# Tuning a minibinder against diphosphoinositol-polyphosphate diphosphatase

The target, an Enterobacterales diphosphoinositol-polyphosphate diphosphatase: MEIKSINDIRYLKFLFIAYFFLLIGCNSRPTDIPVPPENFYQVSEKIYRSGQPTPGEMKWLEAQGIKTIINLREYHSDSDDVKNTQLEAFQVKMNAGRITDEDIIAVLRKINSSSGPVLVHCWHGSDRTGTVIAMYRLIFENWTKEQAITELRKKEYGYHELFFPNIVQYLEEVDISVIKQQVFD

The starting minibinder, 64 residues long: MSIKKKFTIFILSFQLFILDFQIRIIEKIVKKRGGSNKEQDDAREFLSYSRNGVKFLLKKAKKQ

A model of the two together, with the target as the first chain:
């Protein structure tokens, strides 16, 4: 086990404290300012990644030429956030703790069928987003699983491997041929 | 099973129980409203995220 017992207690304390603050509904980030979303990066000529854009950040994304927003969150729809834009909002609800081929295929099919640049996001832009980007590399760019997992683990993306070790396991175990067949049929 | 392992399992199980209880509360609130606002969306996401993380930590602690 890589994690010592004192690190386990610190994670529990952190979750408990963050939990109370979230339940009181504190929102400190302005929603109408047209700036890049948090954790925003270009993946390829067509694909971008980020955390959850605010409505102002959606306007910024539109101004950059992005055409489609793919939302991976289970509990939040982008429909209100894109209301004052021409952005297409598409959602595939993903559980970071239980990645499925069906959800991955749905996202990759949407990427494949999109004519313009696409933003893929979840809440933080780290775990579900990182999984989708890793699969994009494997399926569209023929990266090795090792290369895709190395990119997933880049510190700037913020993948929470301690909480979601299943994501690396999914990438190691996924059958690339099956996914390609379903995405490109 | 060691006392340290039993204590870790107990704490994680208790945290999981609390998270499940809070999920039930917020889901009832959202259902009663017929929808959710951004703050409730973020809270539901945080609870689901945290529950999944605690669940994996608990599974790992039991496997030792």
């Amino acid at each position: 086990m890589e994690i010592k017992s004192i690190n386990d207690i610190r994670y529990l304390k952190f979750l408990f404290i963050a939990y109370f603050f979230l339940l009181i509904g504190c929102n400190s980030r302005p929603t109408d300012i047209p700036v890049p979303p948090e954790n925003f990066y270009q993946v390829s000529e067509k694909i971008y990644r980020s955390g959850q854009p605010t409505p102002g950040e959606m306007k910024w994304l539109e101004a950059q030429g992005i055409k489609t927003i793919i939302n991976l969150r289970e509990y939040h729809s982008d429909s209100d956030d894109v209301k004052n834009t021409q952005l297409e909002a598409f959602q595939v609800k993903m559980n970071a703790g239980r990645i499925t081929d069906e959800d991955i295929i749905a996202v990759l099919r949407k990427i494949n069928s999109s004519s313009g640049p696409v933003l893929v996001h979840c809440w933080h832009g780290s775990d579900r987003t990182g999984t989708v980007i890793a699969m994009y590399r494997l399926i569209f760019e023929n990266w090795t699983k090792e290369q895709a997992i190395t990119e997933l683990r880049k510190k700037e993306y913020g993948y929470h491997e301690l909480f979601f070790p299943n994501i690396v396991q999914y990438l190691e175990e996924v059958d690339i041929s099956v996914i390609k067949q379903q995405v490109f049929d | 099973m060691s006392i340290k392992k039993k204590f870790t399992i107990f704490i994680l199980s208790f945290q999981l129980f609390i998270l499940d209880f809070q999920i039930r509360i917020i889901e009832k609130i959202v259902k009663k409203r017929g929808g959710s606002n951004k703050e409730q969306d973020d809270a539901r996401e945080f609870l689901s995220y945290s529950r999944n993380g605690v669940k994996f930590l608990l599974k790992k602690a039991k496997k030792q």

Every structure and binding outcome here is computed, not measured.

The binder's second helix supplies most of the starting interface. Its Asp42 and Glu45 meet a basic patch formed by target Arg73 and Arg128, beside Trp123. Farther along, binder Tyr49, Asn52 and Phe56 cover the target surface around Gly97, Phe163 and Phe164. The first helix rests against target Leu12 and Tyr19.

Each mutant is built from, and compared with, the best design so far: the working design.

## Y49V+N52Y

The prediction for Y49V+N52Y is a large setback. Binder Tyr49 normally lies among the rings of target His160, Phe163 and Phe164, while binder Asn52 hydrogen bonds to target Asn95. The mutant cannot be placed reliably on the target. Valine may leave a gap, or the new tyrosine may crowd its site, but the two effects cannot be separated.

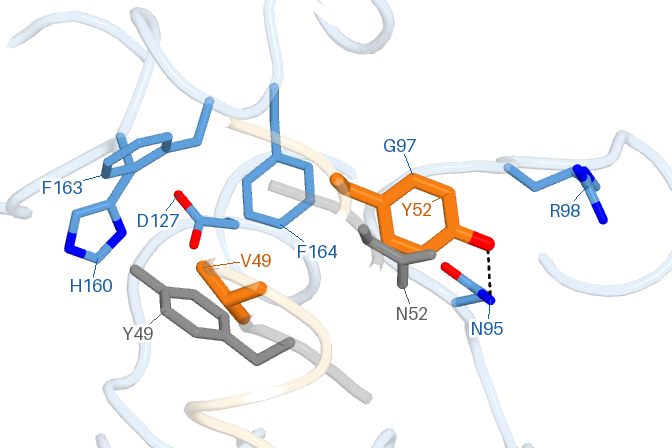
Y49V+N52Y, with old side chains in gray, new ones in orange, and target residues including Asn95, His160, Phe163 and Phe164 in blue. Each close-up shows one of several predicted models, with close polar atoms joined by dashes; the discussion ignores those that don't recur across predictions.

## E45R+L47K

Between the working design and E45R+L47K, the better predicted binder is the working design, by far. Binder Glu45 forms salt bridges with target Arg73 and Arg128, and binder Leu47 leans on target Tyr19. The mutant has no dependable binding position. Arginine facing arginines probably brings repulsion, and lysine adds charge to a formerly hydrophobic contact.

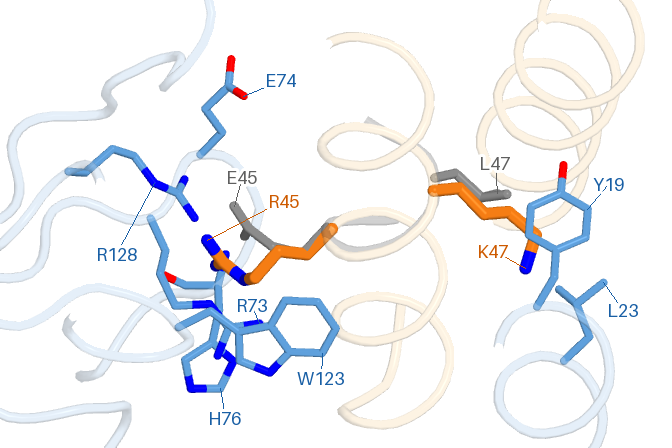
E45R+L47K laid onto the earlier pose, near target Tyr19, Arg73 and Arg128.

## L12Y+D42N

What L12Y+D42N does is sharply reduce predicted binding. Binder Leu12 originally touches the target's own Leu12, and binder Asp42 pairs with target Arg73 beside Trp123. No convincing complex emerges after the changes. Asparagine keeps aspartate's shape without its charge, so the lost salt bridge is a plausible cause, though the tyrosine could contribute.

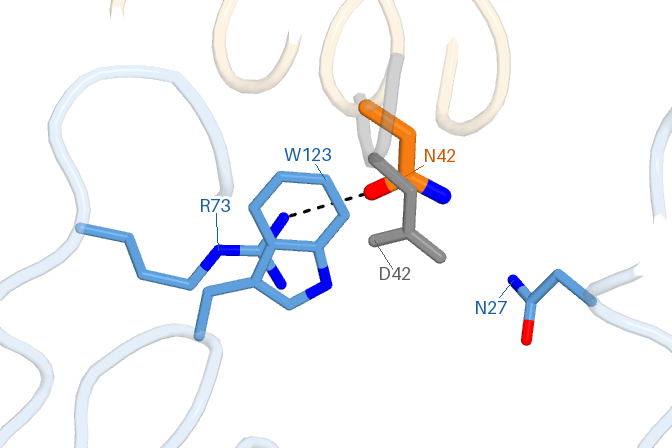
D42N beside target Asn27, Arg73 and Trp123.

## F17K+L47F+F56N

Consider F17K+L47F+F56N: its predicted affinity is higher than the working design's. Binder Phe56 lies against target Gly97, Pro165 and Asn166, whereas its replacement, asparagine, hydrogen bonds to the backbone of target Phe163. An exposed loop backbone can suit a small amide well. Binder position 47 trades target Tyr19 for Leu22, and position 17 has no lasting contact in either form.

The binder also shifts. Its Tyr49 gains a hydrogen bond to target Asp127, its Leu57 reaches target Phe163, and its Asp41 leaves target His76. No single change can take the credit, and all three enter the working design.

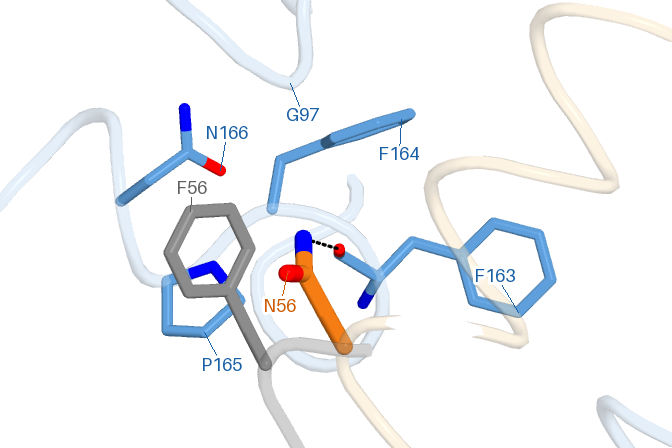
F56N beside target Gly97, Phe163, Pro165 and Asn166.

## D41K+L58M

Computationally, D41K+L58M binds much less favorably than the working design. Binder Asp41 rests on target Tyr75, while binder Leu58 has no consistent partner. The mutant's placement is too uncertain to read contacts from. One possibility is that reversing a charge so near the target's basic patch is costly.

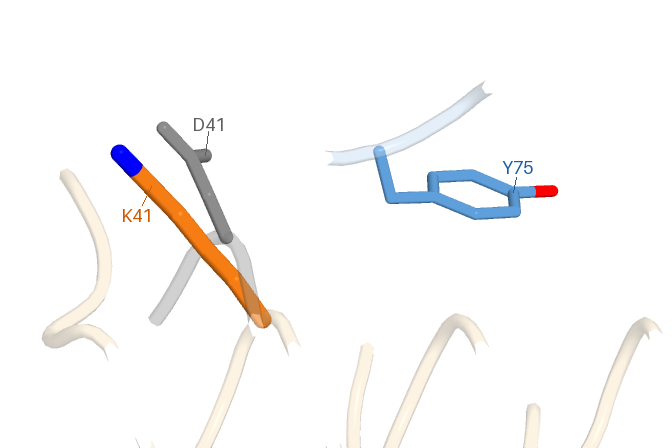
D41K next to target Tyr75.

## T8A+L12Y

The prediction for T8A+L12Y is roughly neutral, and neither change is kept. The binder shifts, but neither position holds a stable contact before or after. L12Y is tolerated here, which points toward D42N as the earlier problem. That is only suggestive, because binder Leu12 still touches the target in that earlier background.

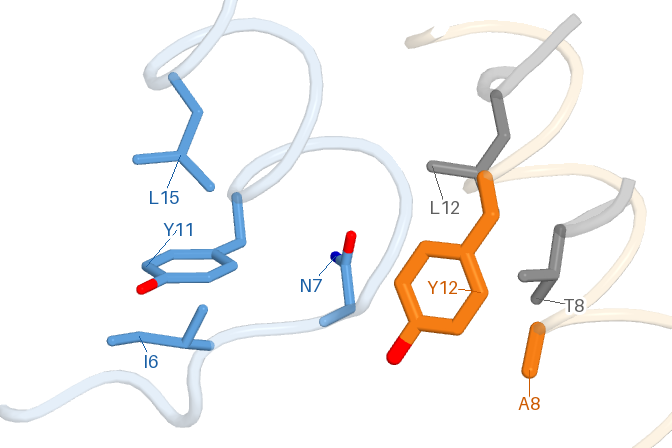
T8A+L12Y with target Ile6, Asn7, Tyr11 and Leu15.

## Y49T+L57I

Of the working design and Y49T+L57I, the working design is expected to bind far better. Binder Tyr49 now hydrogen bonds to target Asp127 and His160 while nestling against Phe163 and Phe164. Binder Leu57 meets target Leu162 and Phe163. The mutant finds no reliable fit. Threonine, like valine before it, is probably too short to stand in for tyrosine, although neither is tested alone.

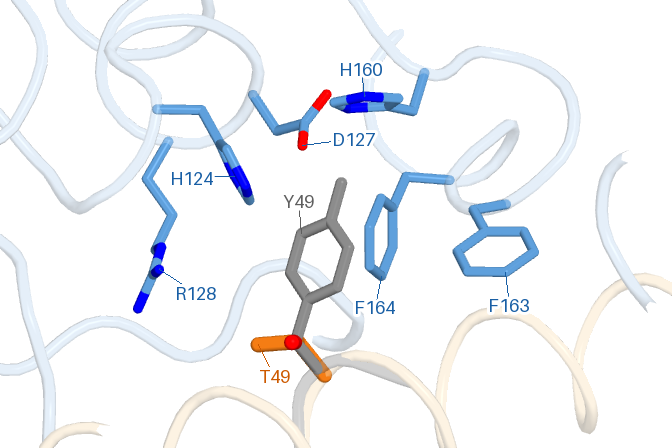
Y49T laid onto the earlier pose, among target Asp127, His160, Phe163 and Phe164.

## F47V+N52Q

In essence, F47V+N52Q weakens modelled binding. Valine loses the contact that binder Phe47 makes with target Leu22. Glutamine at binder position 52 still touches target Phe164 but gives up Gly97 and the hydrogen bond to Asn95. The binder moves, and its Tyr49 slips off target Phe163, so looser packing may explain the decline.

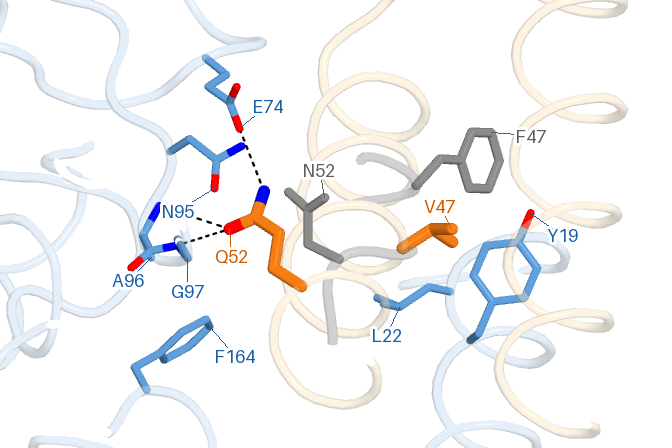
F47V+N52Q with target Leu22, Asn95, Gly97 and Phe164.

## E45I+K60L+Q64F

Take E45I+K60L+Q64F: predicted affinity falls steeply. In the working design, binder Glu45 pairs with target Arg73 and Arg128, binder Lys60 touches target Ile3, and binder Gln64 grazes target Ser5. The mutant yields no trustworthy arrangement. Isoleucine cannot form salt bridges, making it the likeliest of three suspects.

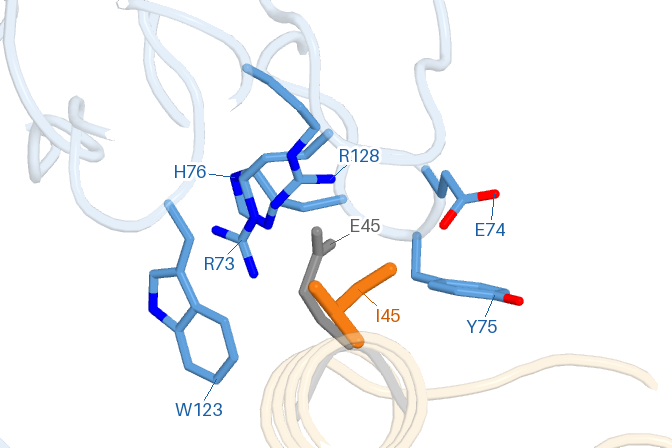
E45I laid onto the earlier pose, near target Arg73, Tyr75, Trp123 and Arg128.

## D41M+F46M+S48V

In the calculations, D41M+F46M+S48V compares very poorly with the working design. Binder Phe46 sits against target Leu22 and Trp123, binder Asp41 against target Tyr75, and binder Ser48 at the edge of target Glu74 and Tyr75. Where the mutant would sit is unclear. Losing an aromatic ring, an acid or a small polar group could each matter.

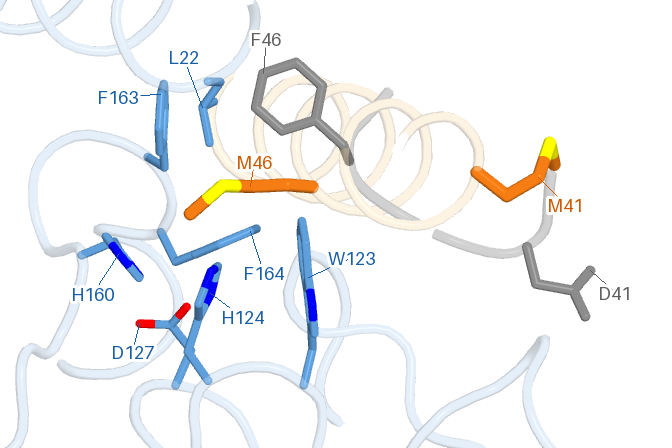
D41M+F46M with target residues including Leu22 and Trp123.

## E45D

The prediction for E45D is a large improvement. Aspartate is one carbon shorter than glutamate, with the same charge. It keeps the salt bridge to target Arg73 and the packing against Tyr75 and Trp123. It gives up target Arg128 but gains hydrogen bonds to the backbone of Glu74, Tyr75 and His76. Elsewhere, binder Ser48 gains a hydrogen bond to target Glu74, and binder Asn52 loses touch with target Phe164.

The shorter side chain apparently puts its carboxylate where the loop's backbone can cradle it, which seems to be worth more than the lost salt bridge. E45D joins the working design.

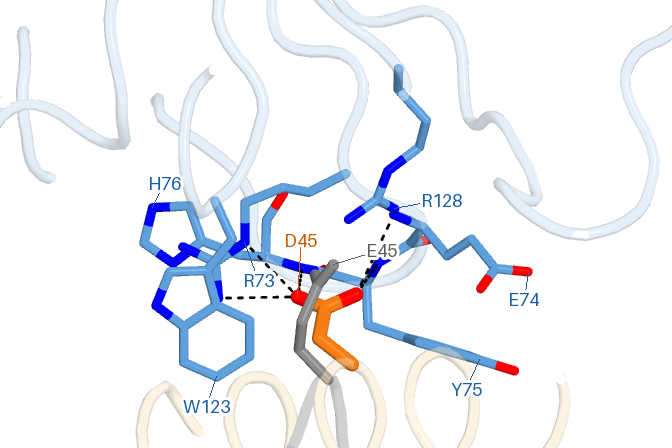
E45D beside target Arg73, Glu74, Tyr75, His76 and Arg128.

## I23M+D45E

Between the working design and I23M+D45E, the predictions strongly favor the working design. Binder Met23 reaches target Tyr75, where isoleucine has no regular contact. Glutamate at binder position 45 recovers target Arg128, but loses the backbone bond to His76 and brings its charge close to the acidic Glu74. Since this reverses the previous gain, glutamate is the probable cause.

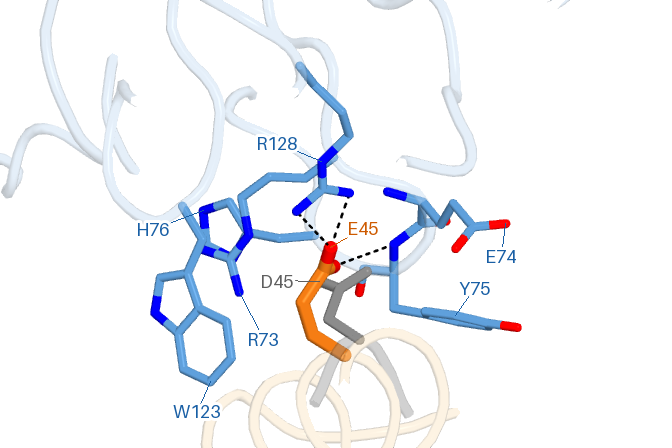
D45E with target Arg73, Glu74, His76 and Arg128.

## Q15I

What Q15I does is greatly reduce computed binding. Binder Gln15 only brushes target Leu15, and isoleucine only brushes target Leu12. On the other helix, binder Asn52 loses target Gly97 and binder Asn56 loses target Pro165. The effect may be indirect, as the local contacts do not explain its size.

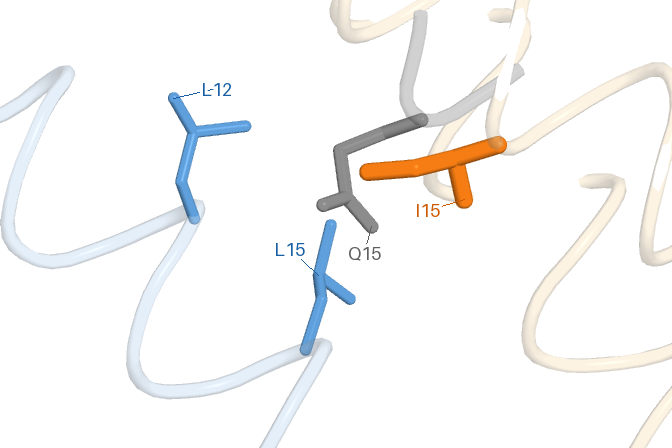
Q15I near target Leu12 and Leu15.

## K4Y+D45Y+V54W

Consider K4Y+D45Y+V54W: expected affinity drops far below the working design's. Binder Lys4 and Val54 have no persistent target partners, but binder Asp45 grips the target loop from Arg73 to His76. The mutant has no well-defined docking position. A bulky, uncharged tyrosine probably cannot replace that aspartate, though the other changes may add to the loss.

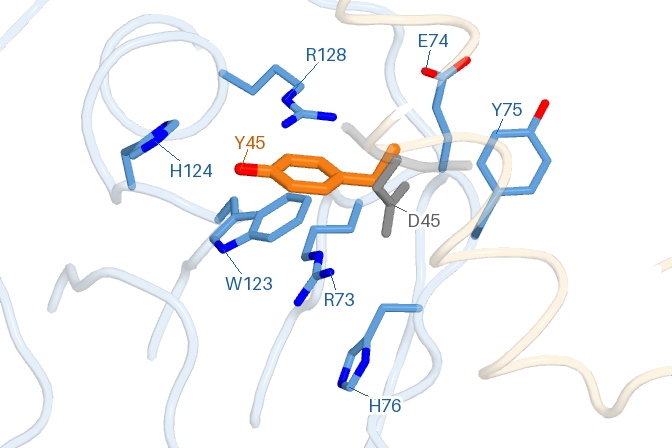
D45Y laid onto the earlier pose, beside target Arg73, Tyr75, His76 and Trp123.

## K38Y

Computationally, K38Y binds far less well than the working design. Binder Lys38 just reaches target His76, whereas tyrosine lies against Pro55, His76 and Asp81 and hydrogen bonds to the last. Binder Asp41 and Asp42 also gain hydrogen bonds, to target His76 and Trp123 respectively.

However, binder Asp45 loses its packing against target Arg73 and its backbone bonds to Glu74 and Tyr75. The new contacts appear to come at the expense of more valuable ones.

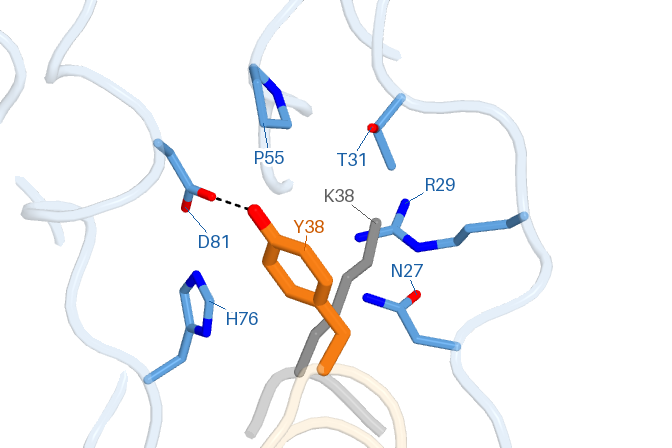
K38Y near target Pro55, His76 and Asp81, with the old binder laid onto the new pose.

## K38Y+F47V+S48H

The prediction for K38Y+F47V+S48H is a setback. Binder Tyr38 again bonds to target Asp81. Histidine at binder position 48 swaps serine's hydrogen bond to target Glu74 for one to Tyr75, while binder position 47 has no firm contact before or after. The binder shifts, and its Asp45 loses the same contacts as with K38Y alone, reinforcing the idea that Tyr38 unseats it.

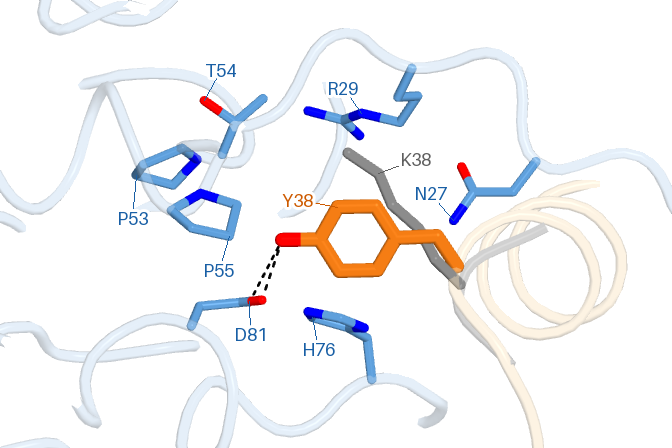
K38Y near target Arg29, Pro55, His76 and Asp81, with the old binder laid onto the new pose.

## I23M+N52A

Of the working design and I23M+N52A, the better predicted binder is the mutant. Binder Met23 lightly touches target Tyr75, which isoleucine does not. Alanine at binder position 52 gives up the hydrogen bond to target Asn95 and only skims Asn95, Gly97 and Phe164. Its small size and preference for helices may help, but the contacts offer no clear explanation. Both changes are carried forward.

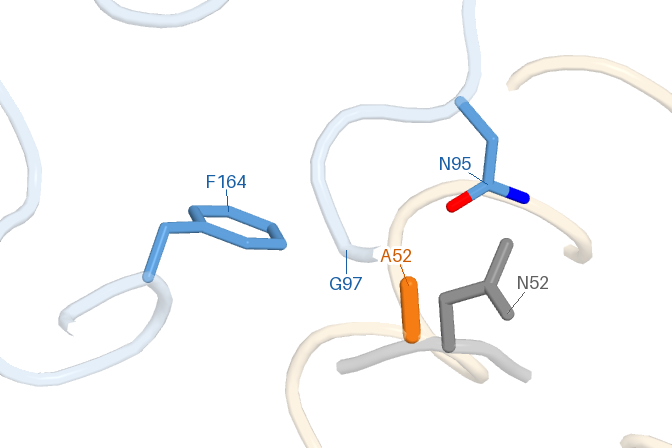
N52A beside target Asn95, Gly97 and Phe164.

## D45E

On its own, D45E reduces predicted binding, so aspartate stays. Glutamate again reaches target Arg128, loses the backbone bond to His76 and approaches the negative charge of Glu74. With binder Met23 present in both designs, this comparison isolates the cost of the longer acid.

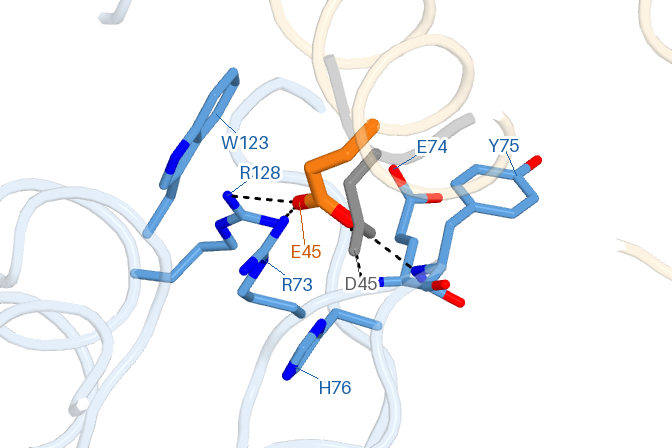
D45E among target Arg73, Glu74, Tyr75, His76 and Arg128.

## F17K+I23M+E45D+L47F+N52A+F56N

The best design overall carries these six changes. Its modelled interface is confident, and it is predicted to bind far better than the start.

Its sequence: MSIKKKFTIFILSFQLKILDFQMRIIEKIVKKRGGSNKEQDDARDFFSYSRAGVKNLLKKAKKQ

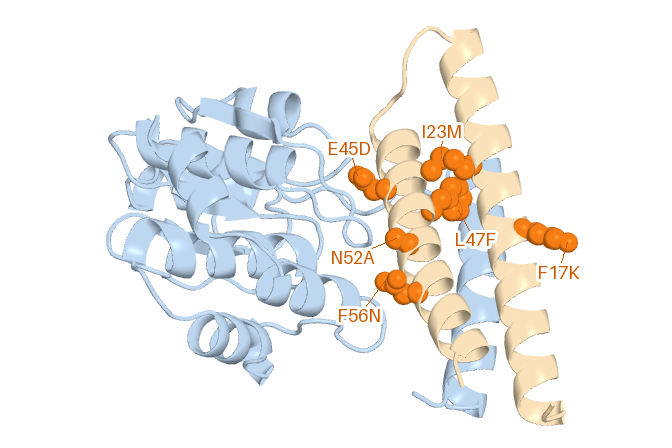
The whole final complex, with the target in pale blue, the binder in pale orange and side chains that differ from the start as orange spheres.

## What this target wants

Above all, the predictions favor a short acid at binder position 45, pairing with target Arg73 and bonding to the backbone of Glu74 through His76. Glutamate does less well, and mutants carrying arginine, isoleucine or tyrosine there fare badly. Binder Asp41 and Asp42 also seem worth keeping, though that evidence comes from combined changes.

Along the same helix, the favored designs have aromatic side chains: Phe46 against target Trp123, Phe47 near target Leu22, and Tyr49 against target Phe164 while bonding to Asp127 and His160. They also carry a small alanine at binder position 52 and an asparagine at 56 that reaches the target backbone, although neither is tested alone.

The predictions argue against adding positive charge near the target's arginines, shrinking binder Tyr49, or replacing binder Gln15 with isoleucine. They also prefer binder Lys38, which pairs with target Asp81 in the final model, to a tyrosine that adds contacts while loosening the hold of binder Asp45.